# A nanobody against a Micromonospora heavy-metal-associated domain

The target is a heavy-metal-associated domain-containing protein from Micromonospora, possibly just one domain of it. The site spans an N-terminal strand, a helix and the neighbouring loops, including the C-terminal stretch.

Target sequence: MNDTITYMLAVPGICCDRCESAVRRILEALPGVHRAHVSVAAGRAVVDADPVRVTAALLATALGAAGYPARLERL

Starting nanobody (VHH): QVQLQESGGGLVQAGGSLRLSCVASGRISDDTQMVWFRQAPGKERKFVAAIYGGSTQYAESVKGRFTISRDNAKNTVHLQMNSLKPEDTAVYYCHSDNVRTASEYWGKGTQVTVSS

Backbone model:
Amino acid sequence: MNDTITYMLAVPGICCDRCESAVRRILEALPGVHRAHVSVAAGRAVVDADPVRVTAALLATALGAAGYPARLERL
Amino acid sequence: QVQLQESGGGLVQAGGSLRLSCVASGRISDDTQMVWFRQAPGKERKFVAAIYGGSTQYAESVKGRFTISRDNAKNTVHLQMNSLKPEDTAVYYCHSDNVRTASEYWGKGTQVTVSS
Repeated sequence: MNDTITYMLAVPGICCDRCESAVRRILEALPGVHRAHVSVAAGRAVVDADPVRVTAALLATALGAAGYPARLERL
Repeated sequence: QVQLQESGGGLVQAGGSLRLSCVASGRISDDTQMVWFRQAPGKERKFVAAIYGGSTQYAESVKGRFTISRDNAKNTVHLQMNSLKPEDTAVYYCHSDNVRTASEYWGKGTQVTVSS
């Protein structure tokens, strides 16, 4: 049984549906990410992932490399 | 650059309690996520609990029995383990994960053995 952790990320660069799609694709392509929900209105991404494979640092690095600086937020 | 050291492991009978501590050599701020993992002999490493800025998450198998907490003044994270079962037997590892610095660190682990 694989456990899941939820990460909430502030991603202020999400400004439109195109940005939403790009961010979602980046996150969902990472091994161990189960689901990414991206909200333009909130400027946030909520990521459910395998905590053994996915750290918050990994998520932020992947988004930052694509031009979407991100911060971890409290749930 | 940050070193993590776990303590508090040991041998305990089923139904008993243990309190693990993880002390960091560098400063741990509220924007550092601290995680406990465990690894039983011959098994893959498994998630136990995480804490970030006072928010906590737990593996289903430990909910209601384990409590993660942190003391930022002492650079310490604790895992209170109650109602221990033989299935909780493992090496417990402390892990830090900091988004701001893009860094993560692991402790060397502390053995917990729960006898029936």

Numbering is sequential along each chain, not by an antibody scheme. Nothing here is measured: all structures and effects on binding are model predictions.

At the start, the binder's framework residues Phe37 and Phe47 rest against target Pro51. CDR2 meets the target's strand and C-terminal loop, while CDR3 lies against its helix.

## CDR2 and CDR3 at the strand and helix

Trial 1 makes A50Y/Y52V/Q57N in CDR2, and predicted affinity is far lower. The model cannot place the variant reliably. Originally, binder Tyr52 and Gln57 hydrogen-bond to the backbone of target Leu72 and Thr6, respectively. Valine cannot make such a bond and asparagine may fall short, while tyrosine at 50 could crowd target Ile5.

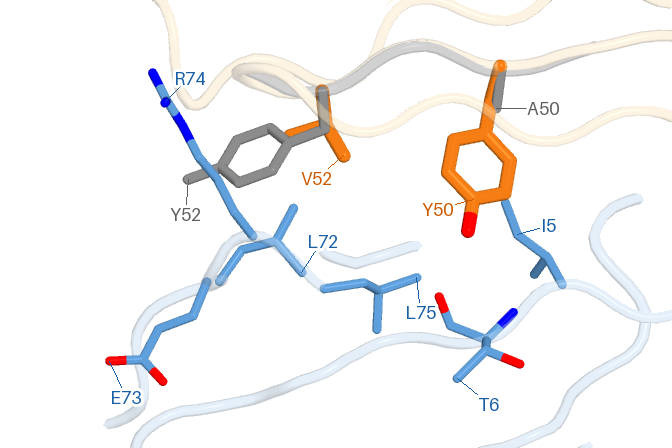
Y52V and A50Y on the earlier pose near target Ile5, Thr6 and Leu72–Leu75, with old side chains gray, new ones orange and target residues blue. The close-ups each come from a single predicted structure, whose polar contacts are dashed; the text follows the consensus of the predictions, so the two can differ.

Trial 2, N98H in CDR3, comes out ahead in the prediction and becomes the best design so far. Both side chains only graze target Ala57. Binder Val99 loses contact with target Ala60, and binder Glu104 with target Thr55, so the contacts do not explain the gain.

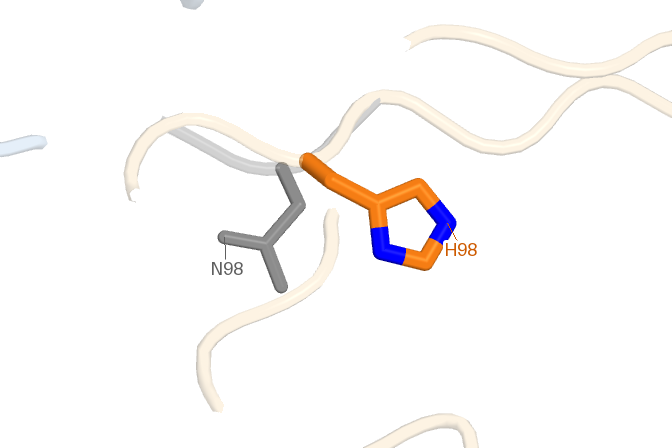
N98H, with no target residue close enough to draw.

In trial 3, A50G/G53H/D97G is expected to be a much weaker binder. Its placement is uncertain. Binder Asp97 had hydrogen-bonded to the backbone of target Ala56 and Ala57, as carboxylates often do at the start of a helix. Glycine has no side chain for this, though the other substitutions may also contribute.

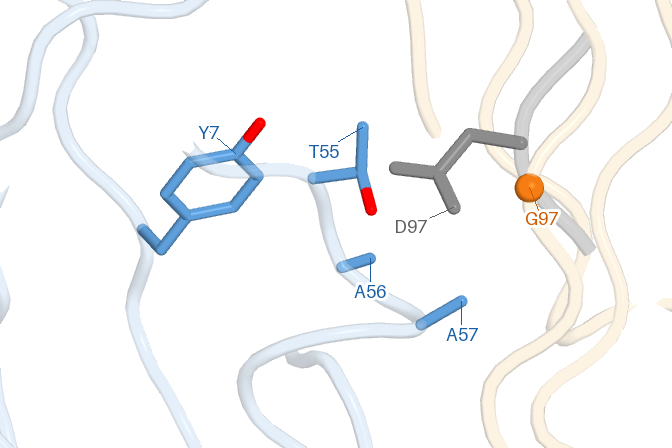
D97G with target Tyr7 and Thr55–Ala57.

Trial 4 tries G53S/Q57I/D97E, which falls far behind in the prediction. No dependable complex emerges. Isoleucine lacks the amide that binder Gln57 offers target Thr6, and glutamate's extra carbon may misplace the carboxylate at the helix.

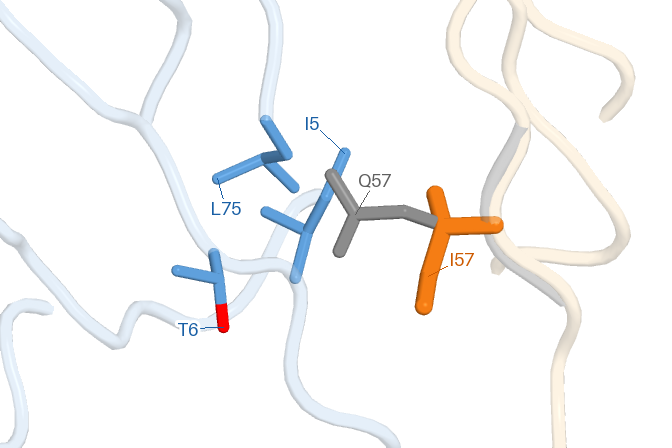
Q57I on the earlier pose, with target Ile5, Thr6 and Leu75.

G53K alone, in trial 5, is predicted to be very harmful. Binder Gly53 hydrogen-bonds through its backbone to target Arg74, whereas lysine only brushes it. Binder Phe47 also loses target Asp3. A long, positive side chain is plausibly a poor neighbour for arginine.

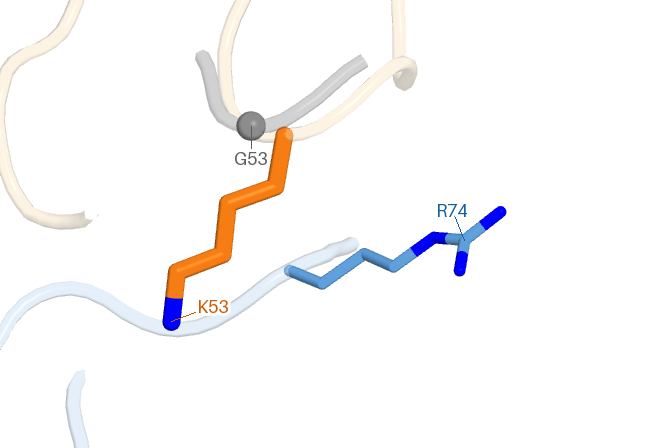
G53K beside target Arg74.

With Q57I/A59K/V99L in trial 6, predicted affinity is much lower. The model finds no reliable fit. Gln57's bond is again removed, and larger side chains replace binder Ala59, against target Asp3, and binder Val99, between target Ala56 and Leu72. Crowding is possible, but no single cause is isolated.

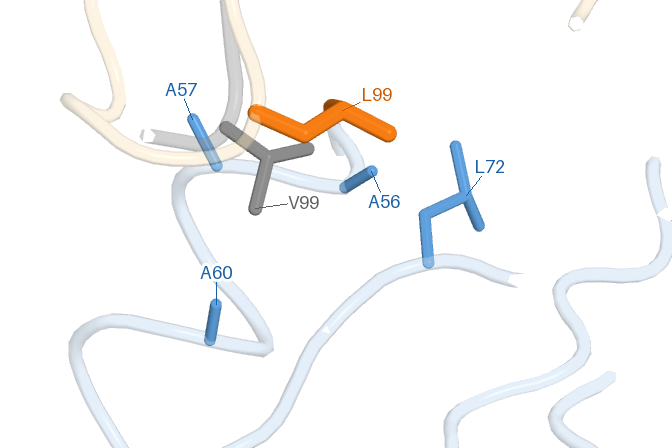
V99L on the earlier pose, with target Ala56, Ala57, Ala60 and Leu72.

Trial 7, A102T in CDR3, is predicted to be harmless but no improvement, and is not kept. Alanine skims target Ala57 and Thr61, while threonine settles against target Ala60. Binder Glu104 regains its bond to target Thr55 and binder Val99 reaches target Arg71, without a net benefit.

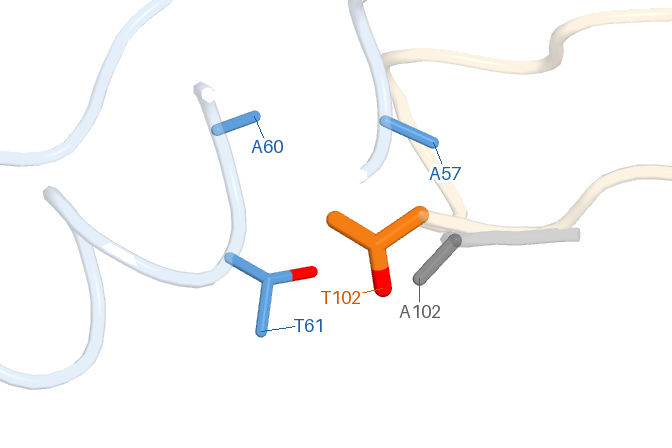
A102T with target Ala57, Ala60 and Thr61.

## Around the target's C-terminal loop

Trial 8 shortens a CDR1 side chain with Q33N, giving an expected stronger binder that is carried forward. Glutamine lightly touches target Ile5, Tyr7 and Leu72, whereas asparagine sits firmly against Leu72. The shorter amide may fit this space better. Binder Gly53 loses its bond to target Arg74, so that bond appears dispensable.

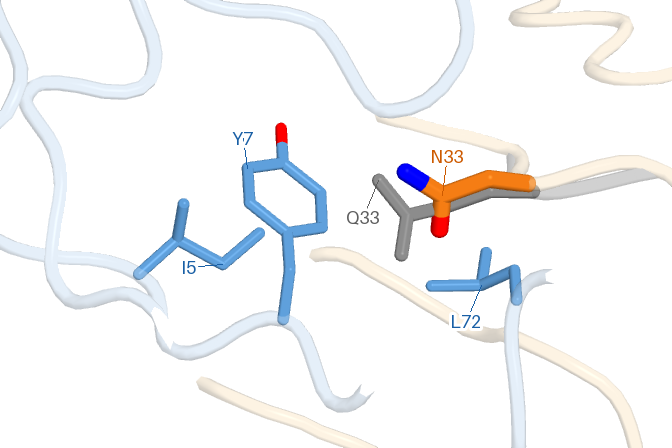
Q33N with target Ile5, Tyr7 and Leu72.

In trial 9, G53P/R100V/A102T has higher predicted affinity, and all three substitutions are kept. Binder Val100 leans on target Arg71, where the old arginine had no steady contact and may have been repelled. Binder Thr102 meets target Ala60 and Thr61, while binder Pro53, like glycine, only grazes target Arg74.

The neighbours rearrange too. Binder Asp31 gains a salt bridge with target Arg71 and a hydrogen bond to the backbone of target Leu72. Binder Tyr52 leaves target Glu73 and Arg74 and now bonds to target Met8's backbone instead of Leu72's. This trial cannot divide the credit among its substitutions.

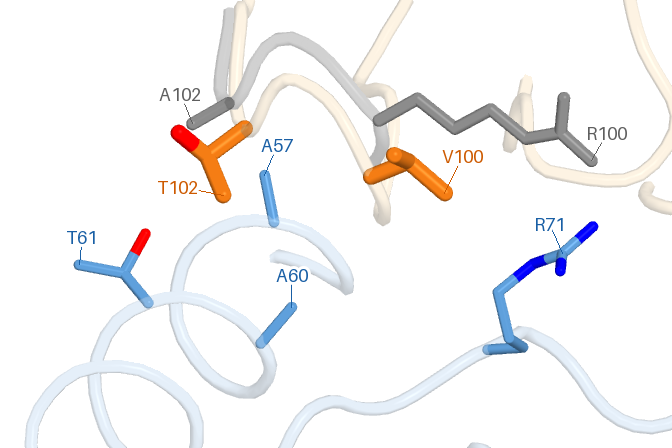
A102T and R100V with target Ala57, Ala60, Thr61 and Arg71.

Trial 10, D31E/T32Y/S103F, lands far behind in the prediction. Its binding mode is unresolved. Glutamate keeps binder Asp31's charge but may not reproduce its fit to target Arg71 and Leu72. The aromatic rings add bulk where small residues only skirted target Leu72 and Ala57.

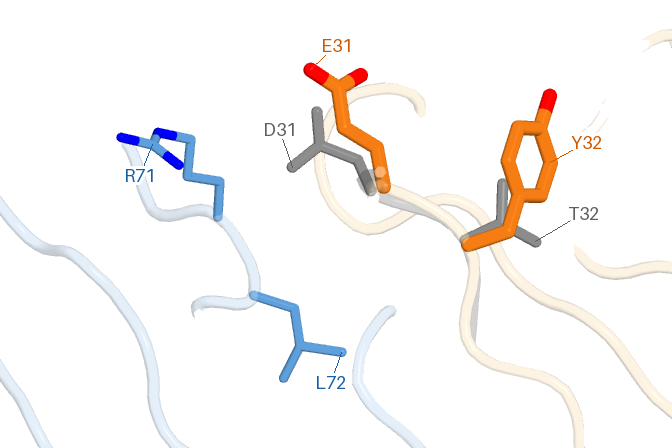
D31E and T32Y with target Arg71 and Leu72.

For D31F/D97E/S103D, trial 11, predicted affinity is far lower. The model cannot settle on a complex. Phenylalanine cannot form a salt bridge with target Arg71, and glutamate again lengthens the side chain at the helix start. Disturbing both of these binder aspartates is a plausible cause.

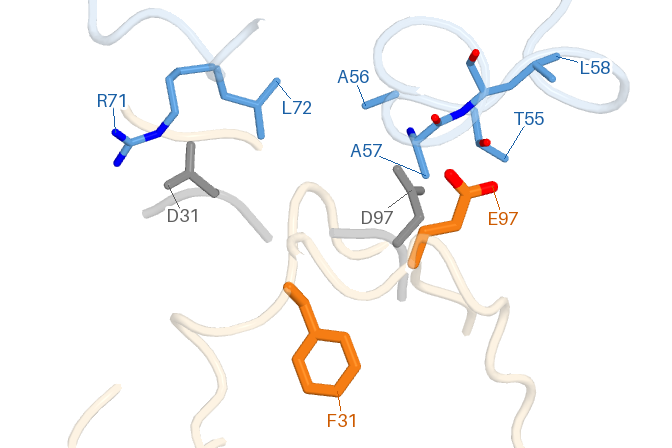
D97E and D31F on the earlier pose, with target Thr55–Leu58, Arg71 and Leu72.

Trial 12 makes Y52L, which is expected to be a much weaker binder. Leucine contacts target Tyr7 but gives up tyrosine's bond to target Met8 and its contact with target Leu72. Binder Asp31 loses its bond to that leucine, and binder Asn33 loses one it now makes to target Tyr7. The ring and hydroxyl seem to support this whole patch.

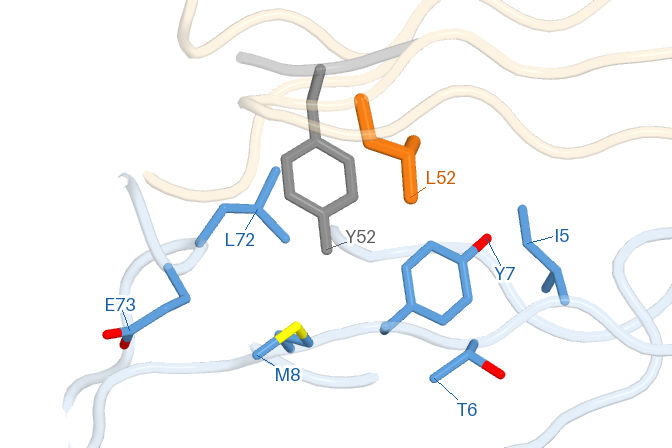
Y52L with target Ile5–Met8, Leu72 and Glu73.

## CDR3 along the helix

H98F, in trial 13, is predicted to be severely harmful. The variant has no trustworthy placement. Binder His98 hardly reaches target Ala57, so direct contacts offer no explanation. A polar residue here may help shape CDR3.

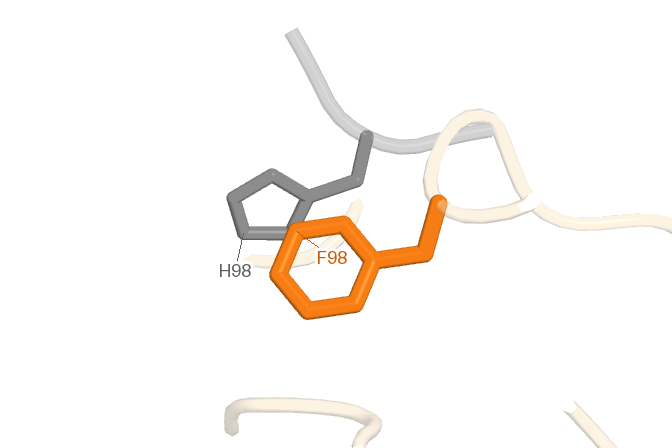
H98F on the earlier pose, with no target residue close enough to draw.

Trial 14, E104Y, comes out far behind in the prediction. Again the fit is unresolved. Binder Glu104 now hydrogen-bonds to target Thr55 and lies against target Ala57. A bulky neutral ring probably suits the helix start less well than a flexible carboxylate.

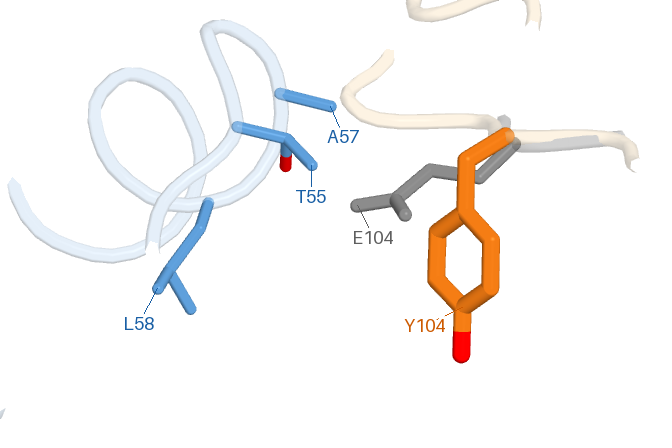
E104Y on the earlier pose, with target Thr55, Ala57 and Leu58.

Trial 15 combines S29D/H98N/T102G; predicted affinity is about the same, and the best design so far stays. Binder position 29 has no steady contact either way, and position 98 still just grazes target Ala57. Glycine gives up threonine's close fit to target Ala60 and Thr61, and binder Asp31, Asp97 and Glu104 each lose some contact. The contacts do not explain why the prediction holds.

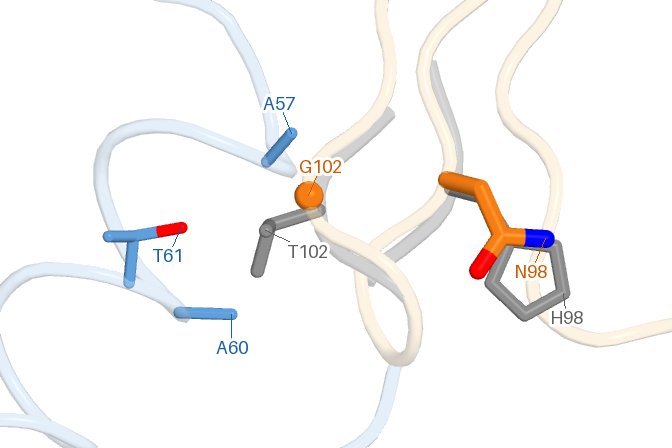
T102G and H98N with target Ala57, Ala60 and Thr61.

Trial 16 reverts one position with T102A, and predicted affinity is lower. Alanine only skims the helix. Binder Glu104 loses target Thr55 and binder Asp31 loses its bond to target Leu72, although binder Pro53 gains target Arg74. Threonine thus helps here, but trials 7 and 15 suggest that its value depends on the surrounding sequence.

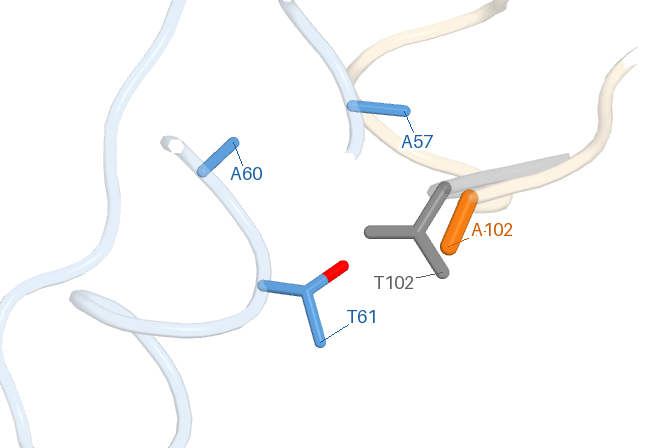
T102A with target Ala57, Ala60 and Thr61.

## CDR1 and CDR2 at the strand and C-terminus

In trial 17, S55G in CDR2 is expected to be a weaker binder. Serine rests against target Leu75, while glycine makes no lasting contact and may loosen the loop. Binder Thr102 also loses target Ala60. A new salt bridge between binder Asp30 and target Arg74 does not compensate.

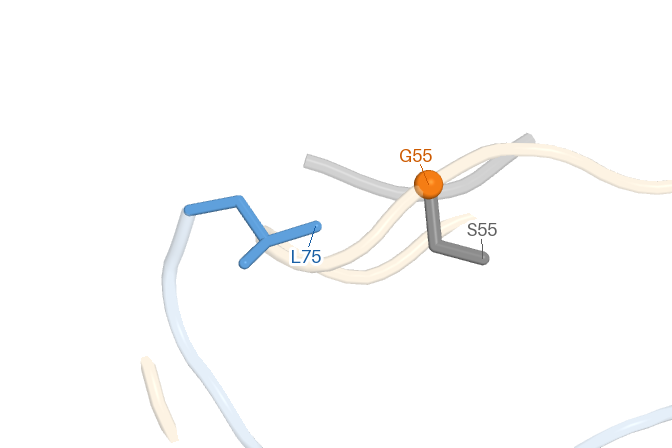
S55G beside target Leu75.

Trial 18, D30I/N33S/A59N, is predicted to be very harmful. No reliable complex is found. Serine may be too short to keep binder Asn33's bond to target Tyr7. Binder Asp30 and Ala59 only brushed target Leu72 and Asp3, respectively, but their replacements cannot be cleared of blame.

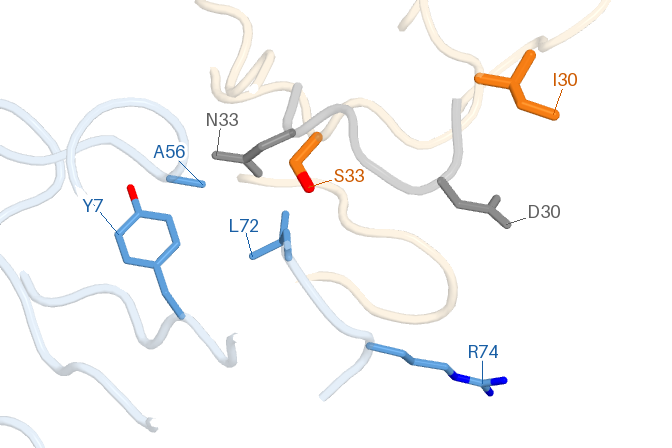
N33S and D30I with target Tyr7, Ala56, Leu72 and Arg74.

## The interface as a whole

The best design overall comes from trial 9 and carries Q33N/G53P/N98H/R100V/A102T. Its predicted affinity is far higher than the starting nanobody's, and its interface is modelled with confidence.

Final sequence: QVQLQESGGGLVQAGGSLRLSCVASGRISDDTNMVWFRQAPGKERKFVAAIYPGSTQYAESVKGRFTISRDNAKNTVHLQMNSLKPEDTAVYYCHSDHVVTTSEYWGKGTQVTVSS

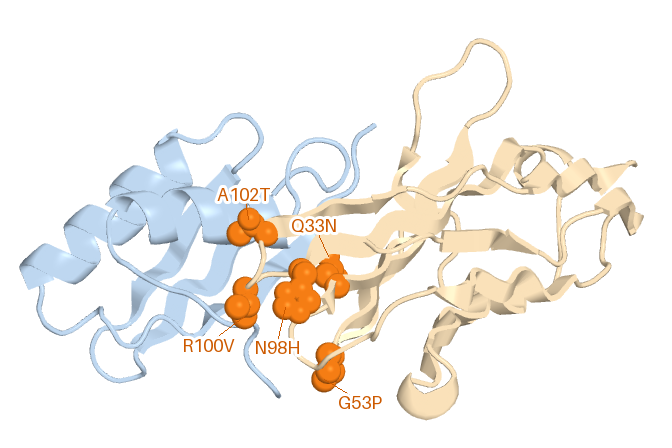
The final complex, with the target pale blue, the binder pale orange and side chains that differ from the start as orange spheres.

At the target's helix, the predictions favor carboxylates on the binder: Asp97 for the backbone of Ala56 and Ala57, and Glu104 for Thr55. Compact binder residues Val99, Val100 and Thr102 cover the surface from the helix to target Arg71 and Leu72, where binder Asp31 supplies a negative charge and a hydrogen bond.

Along the strand, they favor hydrogen-bonding side chains: binder Tyr52 for target Met8, binder Asn33 for target Tyr7 and binder Gln57 for target Thr6. Binder Ser55 contacts target Leu75. The framework phenylalanines stay against target Pro51 and are never varied.

The clearest substitutions to avoid are lysine at binder position 53, leucine at 52, phenylalanine at 98 and tyrosine at 104, with smaller predicted costs for glycine at 55 and alanine at 102. The case for keeping Asp31, Gln57, Asp97 and Val99 is less direct, since they change only alongside other residues.